Designing a minibinder against a Virgibacillus phospholipase

A tyrosine on one helix of this Virgibacillus phospholipase marks the binding site, offering both an aromatic ring and a hydrogen-bonding hydroxyl. Leucines, phenylalanines and positively charged side chains accompany it.

Target sequence: MVLSCSGPREPINDVDAACKAHDECYQKYGDPCRCDREFMKRLQSKIDPTTEKGRHARTLYKYMRLQTAFTCGFKNRR

Starting binder, 89 residues: QEIENEEDFLEYARKFFEALNAAKRAKSKSELIAVFSRFKEYLKSNKPVLERLAKRSSEAREFLEVLFDFLEDFDENGEDFVEIIIRFQ

The structures and rankings here come from predictions of the interface, and no experiment supports them. Each trial makes replacements in the running best binder, and they carry forward only if the result ranks better.

What do F17V, L20Y and F88Y do together? Binder Phe17 touches target Gln67 and Phe70, Leu20 meets target Tyr63, and Phe88 sits among target Cys5, Cys19, Phe39, Leu60 and Tyr63. The ranking hardly changes, so the starting design stays. The binder shifts, with Tyr20 hydrogen bonding to target Gln67 and Tyr88 to target His56. These gains may be offset by lost packing, including that on target Phe39.

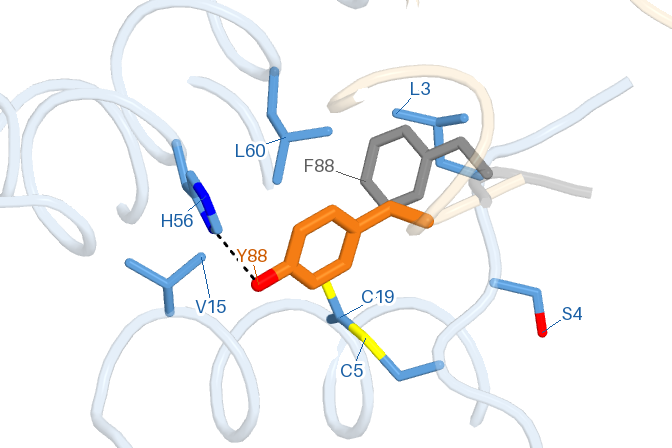
F88Y near target Cys5, Cys19, His56 and Leu60, with the old side chain gray, the new one orange and target residues blue. Dashes in these pictures mark polar contacts in a single prediction; only those that persist from model to model count as bonds in the text.

How does V66A fare, where the valine in binder helix 3 rests against target Arg65 and Leu66? Predicted affinity increases, and this becomes the running best. Alanine keeps both contacts, while binder Glu6 and Phe9 now reach target Phe74. The smaller side chain probably lets the binder settle more favorably along the target helix.

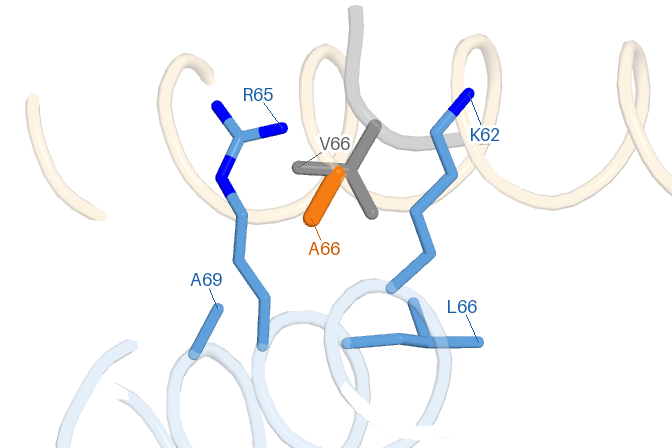
V66A beside target Lys62, Arg65, Leu66 and Ala69.

What follows from R14K and E59F? Binder Arg14 grazes target Phe70, and Glu59 lies against target Gly73, Phe74 and Arg77. The pair ranks worse. Lys14 remains marginal, Phe59 trades target Phe74 for Ala69, and binder helix 1 loses packing on target Phe70 and Phe74, which may explain the drop.

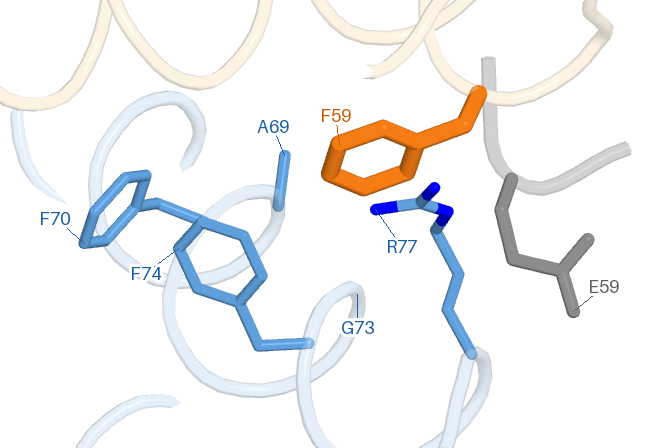
E59F with target Ala69, Gly73, Phe74 and Arg77.

What happens when F17A and F63V shrink two binder rings? Phe17 contacts target Gln67 and Phe70, while Phe63 spans target Leu66, Ala69, Phe70 and Phe74. Predicted affinity is lower. Ala17 retains only target Phe70 and Val63 only target Phe74, suggesting that short side chains cover this hydrophobic surface poorly.

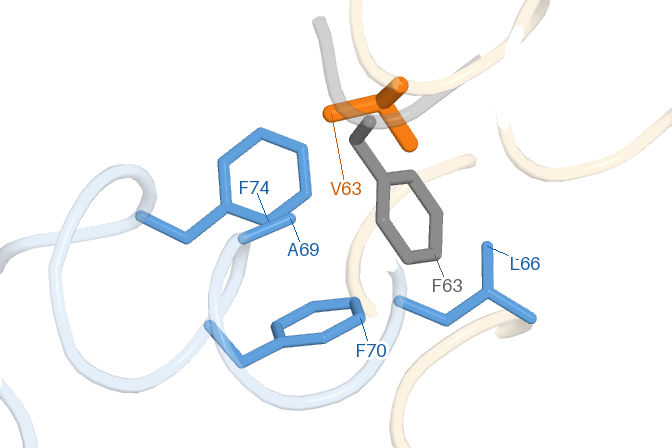
F63V facing target Leu66, Ala69, Phe70 and Phe74.

And if F63V comes with E62L and F81L? Besides the broad packing of binder Phe63, Glu62 brushes target Ala69 and Phe81 rests on target Thr59. This combination ranks worse. Val63 again reaches only target Phe74, Leu62 has no lasting contact, and Leu81 scarcely meets target Thr59. Lost packing is the likely cause, though neither trial isolates F63V.

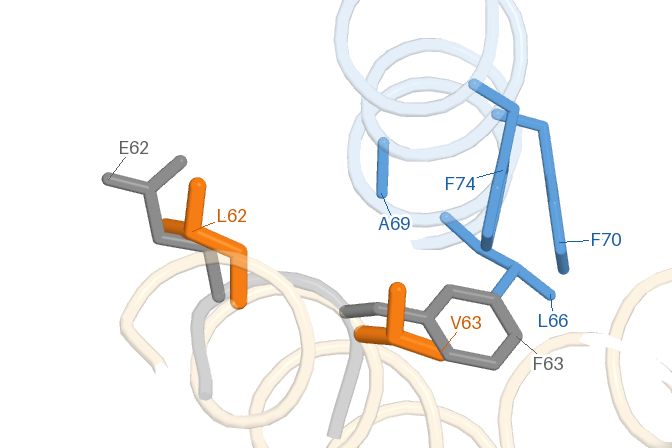
F63V and E62L near target Leu66, Ala69, Phe70 and Phe74.

How do K24M and E76V compare with the running best? Binder Lys24 hydrogen bonds to target Tyr63, and Glu76 has no stable target partner. The pair is predicted to be tolerated, with no real gain, and is not kept. Met24 packs against the tyrosine, perhaps compensating for the lost hydrogen bond.

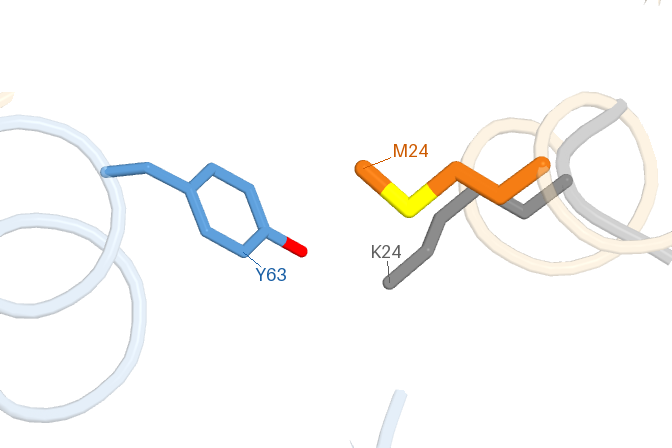
K24M beside target Tyr63.

What does E59R do by reversing a binder charge next to target Gly73, Phe74 and Arg77? Predicted affinity is about the same, and glutamate stays. Arg59 keeps only target Phe74, and binder Glu6 loses its salt bridge to target Arg77. New packing by helix 3 on target Arg58 and Thr59 may balance this.

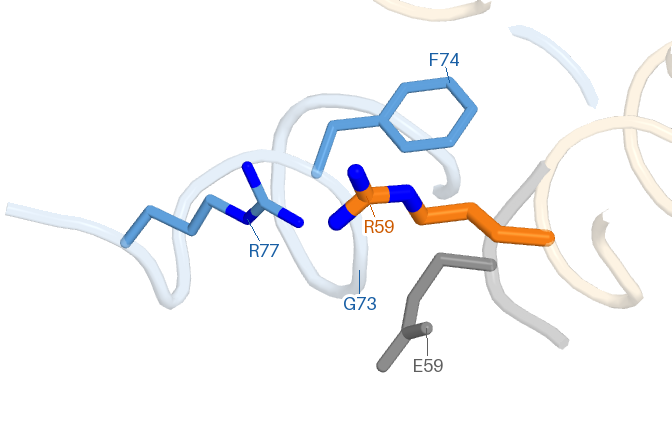
E59R with target Gly73, Phe74 and Arg77.

How does helix 3 respond to A66G and D73P? Binder Ala66 touches target Arg65 and Leu66, and Asp73 touches target Lys62. The replacements are expected to reduce affinity. Gly66 only skims target Arg65, although Pro73 still meets target Lys62. Glycine and proline both tend to destabilize helices, so either could be responsible.

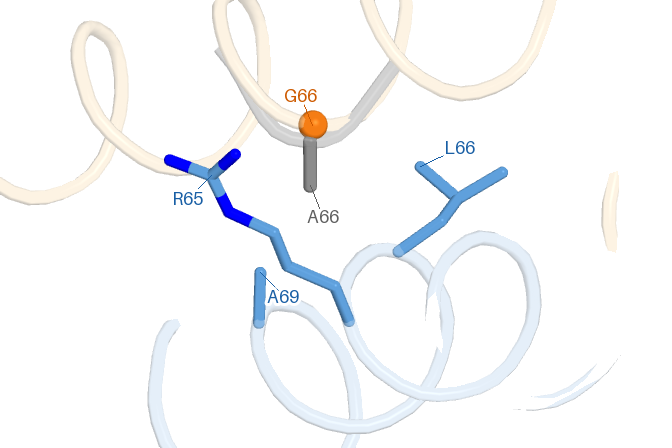
A66G near target Arg65, Leu66 and Ala69.

What comes of L50V, D73E and F74Y? Of the three binder residues, only Asp73 has a steady target contact, with Lys62. The design ranks better, and all three replacements carry forward. Glu73 forms salt bridges with target Arg58 and Lys62, while Val50 and Tyr74 stay off the interface. Glutamate's extra reach is a plausible reason, but the other two may contribute through the fold.

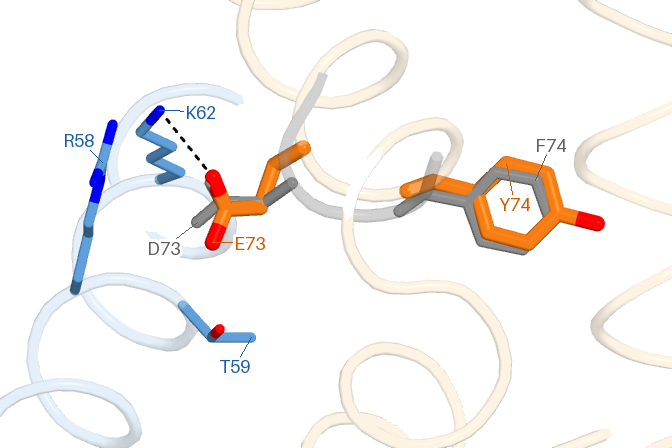
D73E and F74Y with target Arg58, Thr59 and Lys62.

Where do F9N, E59F and A60L lead? All three original binder residues touch target Phe74, and Glu59 also meets target Gly73 and Arg77. Predicted affinity decreases sharply. Asn9 and Leu60 make no lasting contact, and Phe59 keeps only target Gly73. Stripping so much packing from target Phe74 probably accounts for much of the loss.

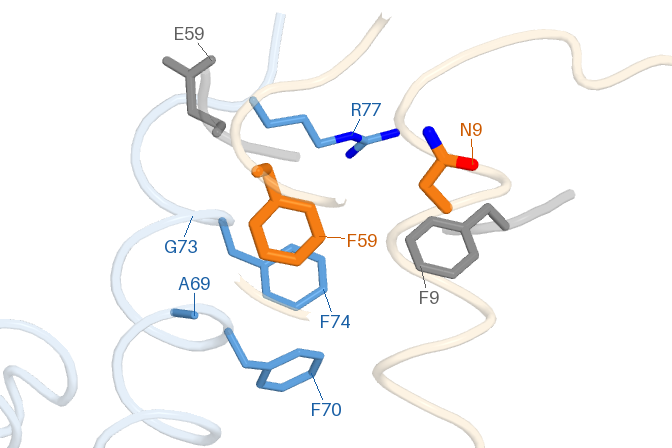
E59F and F9N near target Phe70, Gly73, Phe74 and Arg77.

What is the effect of L10M, F70L and Q89D? Binder Leu10 contacts target Phe70 and Phe74, the binder's own Phe70 lies on target Tyr63 and Leu66, and Gln89 grazes target Leu3. The set is predicted to be damaging. Leu70 preserves the ring's partners and Asp89 stays peripheral, but Met10 loses target Phe70. Other helix 1 contacts with the two target phenylalanines also vanish, possibly outweighing new polar contacts elsewhere.

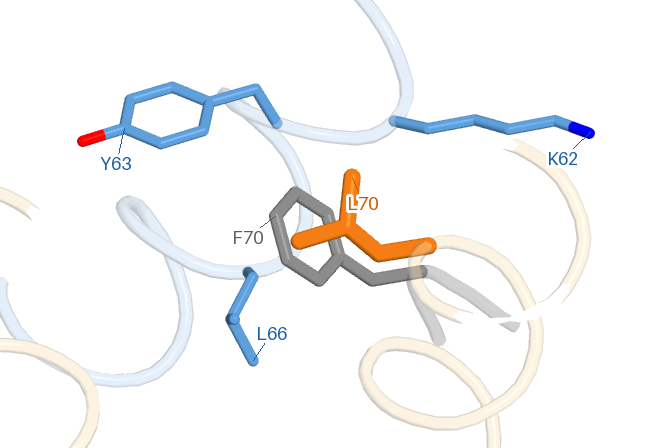
F70L against target Lys62, Tyr63 and Leu66.

How do S58P and I85V fare? Binder Ser58 makes no steady target contact, while Ile85 in helix 4 touches target Thr59 and Tyr63. Predicted affinity is higher, and both join the running best. Val85 keeps target Tyr63, Pro58 stays off the interface, and binder Phe88 gains target Cys19. Valine may help that ring settle, or proline may steady the beginning of helix 3; the trial cannot separate them.

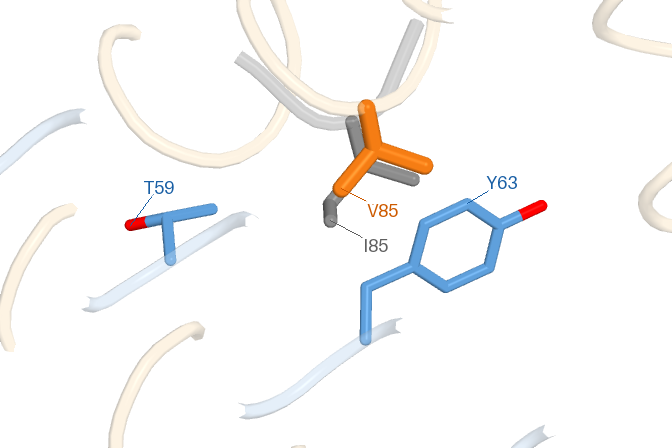
I85V beside target Thr59 and Tyr63.

What does E59R do in this updated binder, where Glu59 still lies against target Gly73, Phe74 and Arg77? This time it ranks worse. Arg59 hydrogen bonds to the backbone of target Gly73, but binder Ala60 loses target Phe74. In both E59R trials, binder positions 6 and 59 lose packing on target Arg77, consistent with a charge repulsion whose cost depends on the rest of the design.

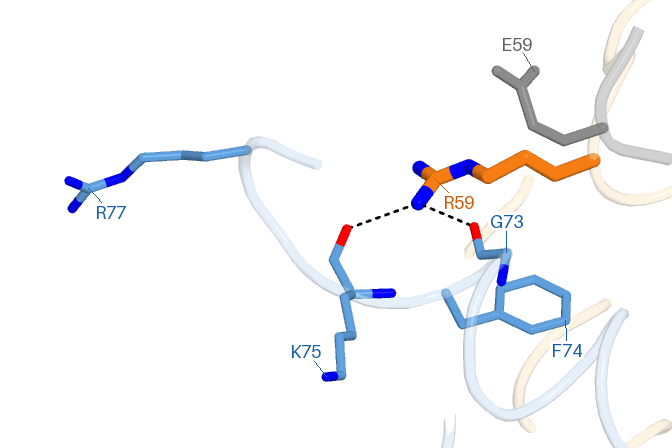
E59R near target Gly73, Phe74, Lys75 and Arg77.

What about N21L, at a helix 1 asparagine that only brushes target Tyr63? Predicted affinity is far lower. Leucine touches the tyrosine just as lightly, so local contacts do not explain the result. Farther along the helix, binder Leu10 and Arg14 lose target Phe70 and Glu6 loses target Phe74, hinting at an indirect effect on helix placement.

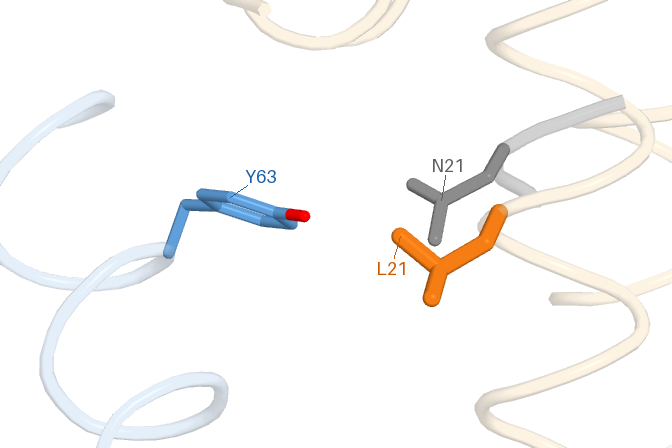
N21L beside target Tyr63.

How do A13L, K27R and F88L affect the design? Binder Ala13 touches target Phe70, Lys27 has no regular target partner, and Phe88 nestles among target Cys19, His22, Phe39, Leu60, Tyr63 and Met64. The result ranks far worse. Leu88 reaches only target Cys5, Cys19 and Leu60, while Leu13 adds target Phe74 and Arg27 stays clear. An underfilled pocket is a likely cause, though added bulk at binder position 13 may also matter.

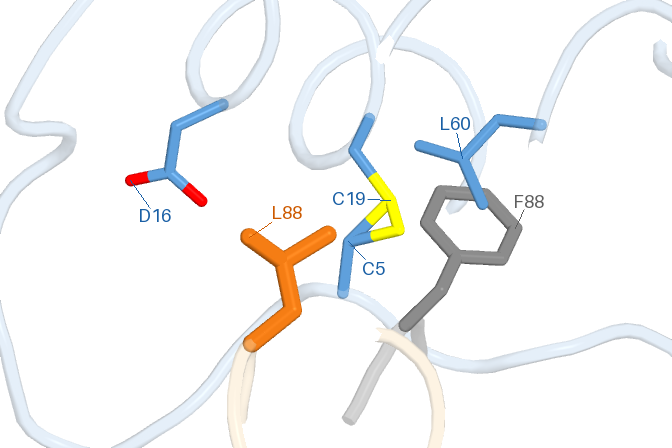
F88L near target Cys5, Asp16, Cys19 and Leu60, with the old binder laid onto the new pose.

What if A13L comes with E59P and R87F? Binder Ala13 meets target Phe70, Glu59 meets target Gly73, Phe74 and Arg77, and Arg87 skims target Leu3, Ser4 and Ser6. The set is expected to reduce affinity greatly. Leu13 again adds target Phe74, Pro59 loses target Arg77, and Phe87 makes only glancing contacts. Both A13L designs lose binder Phe16's packing on target Leu66, so leucine may displace helix 1, but it is never tested alone.

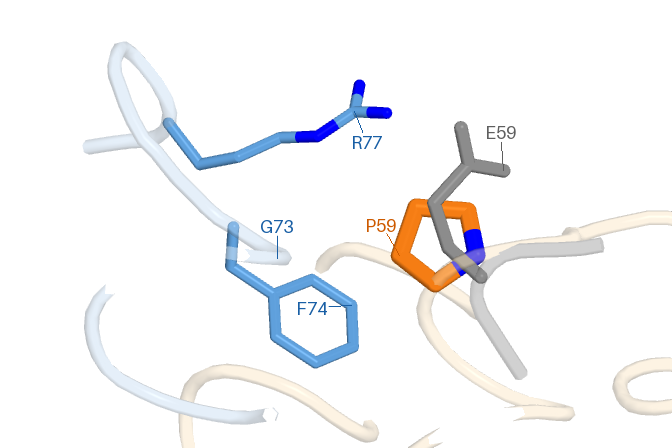
E59P with target Gly73, Phe74 and Arg77.

What does F81Q do where the helix 4 ring rests on target Thr59? Predicted affinity decreases steeply. Gln81 still touches the threonine, but binder Phe70 loses packing on target Leu66, as does Glu73 on target Arg58. The ring may support neighboring binder side chains, which would also fit the poorer ranking of the earlier set containing F81L.

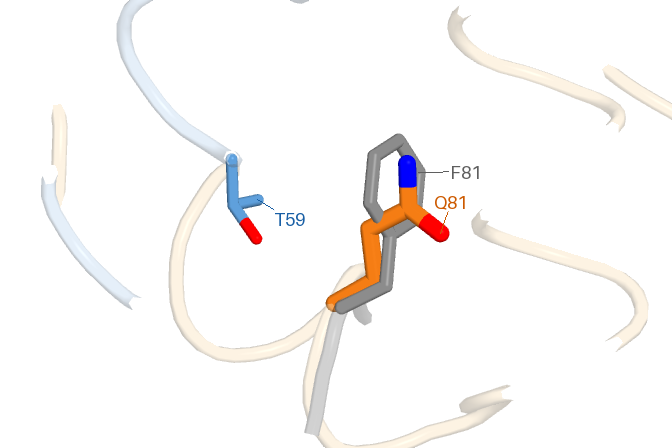
F81Q beside target Thr59.

The overall best design carries L50V, S58P, V66A, D73E, F74Y and I85V. It ranks far better than the start, and its interface is predicted with confidence.

Final sequence: QEIENEEDFLEYARKFFEALNAAKRAKSKSELIAVFSRFKEYLKSNKPVVERLAKRSPEAREFLEALFDFLEEYDENGEDFVEIVIRFQ

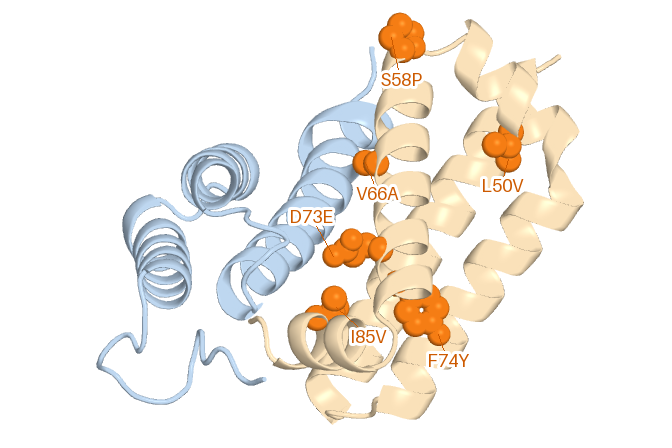
The final complex, with the target pale blue, the binder pale orange and side chains that differ from the start as orange spheres.

The predictions favor a binder that covers target Tyr63, Leu66, Phe70 and Phe74 with hydrophobic side chains, here chiefly binder Phe9, Leu10, Phe17, Phe63 and Phe70. They also favor phenylalanine at binder position 88, in the pocket by target Phe39, and acidic residues facing the positive charges: binder Glu73 toward target Arg58 and Lys62, Asp69 toward target Lys62 and Arg65, and Glu6, Glu7 and Glu59 near target Arg77.

Single replacements give the clearest guidance, supporting a small Ala66, an aromatic Phe81 and a polar Asn21 in the binder, and showing no benefit from arginine at position 59. Combined replacements argue more tentatively against shrinking the interface rings, enlarging binder Ala13, or placing glycine and proline within the body of helix 3.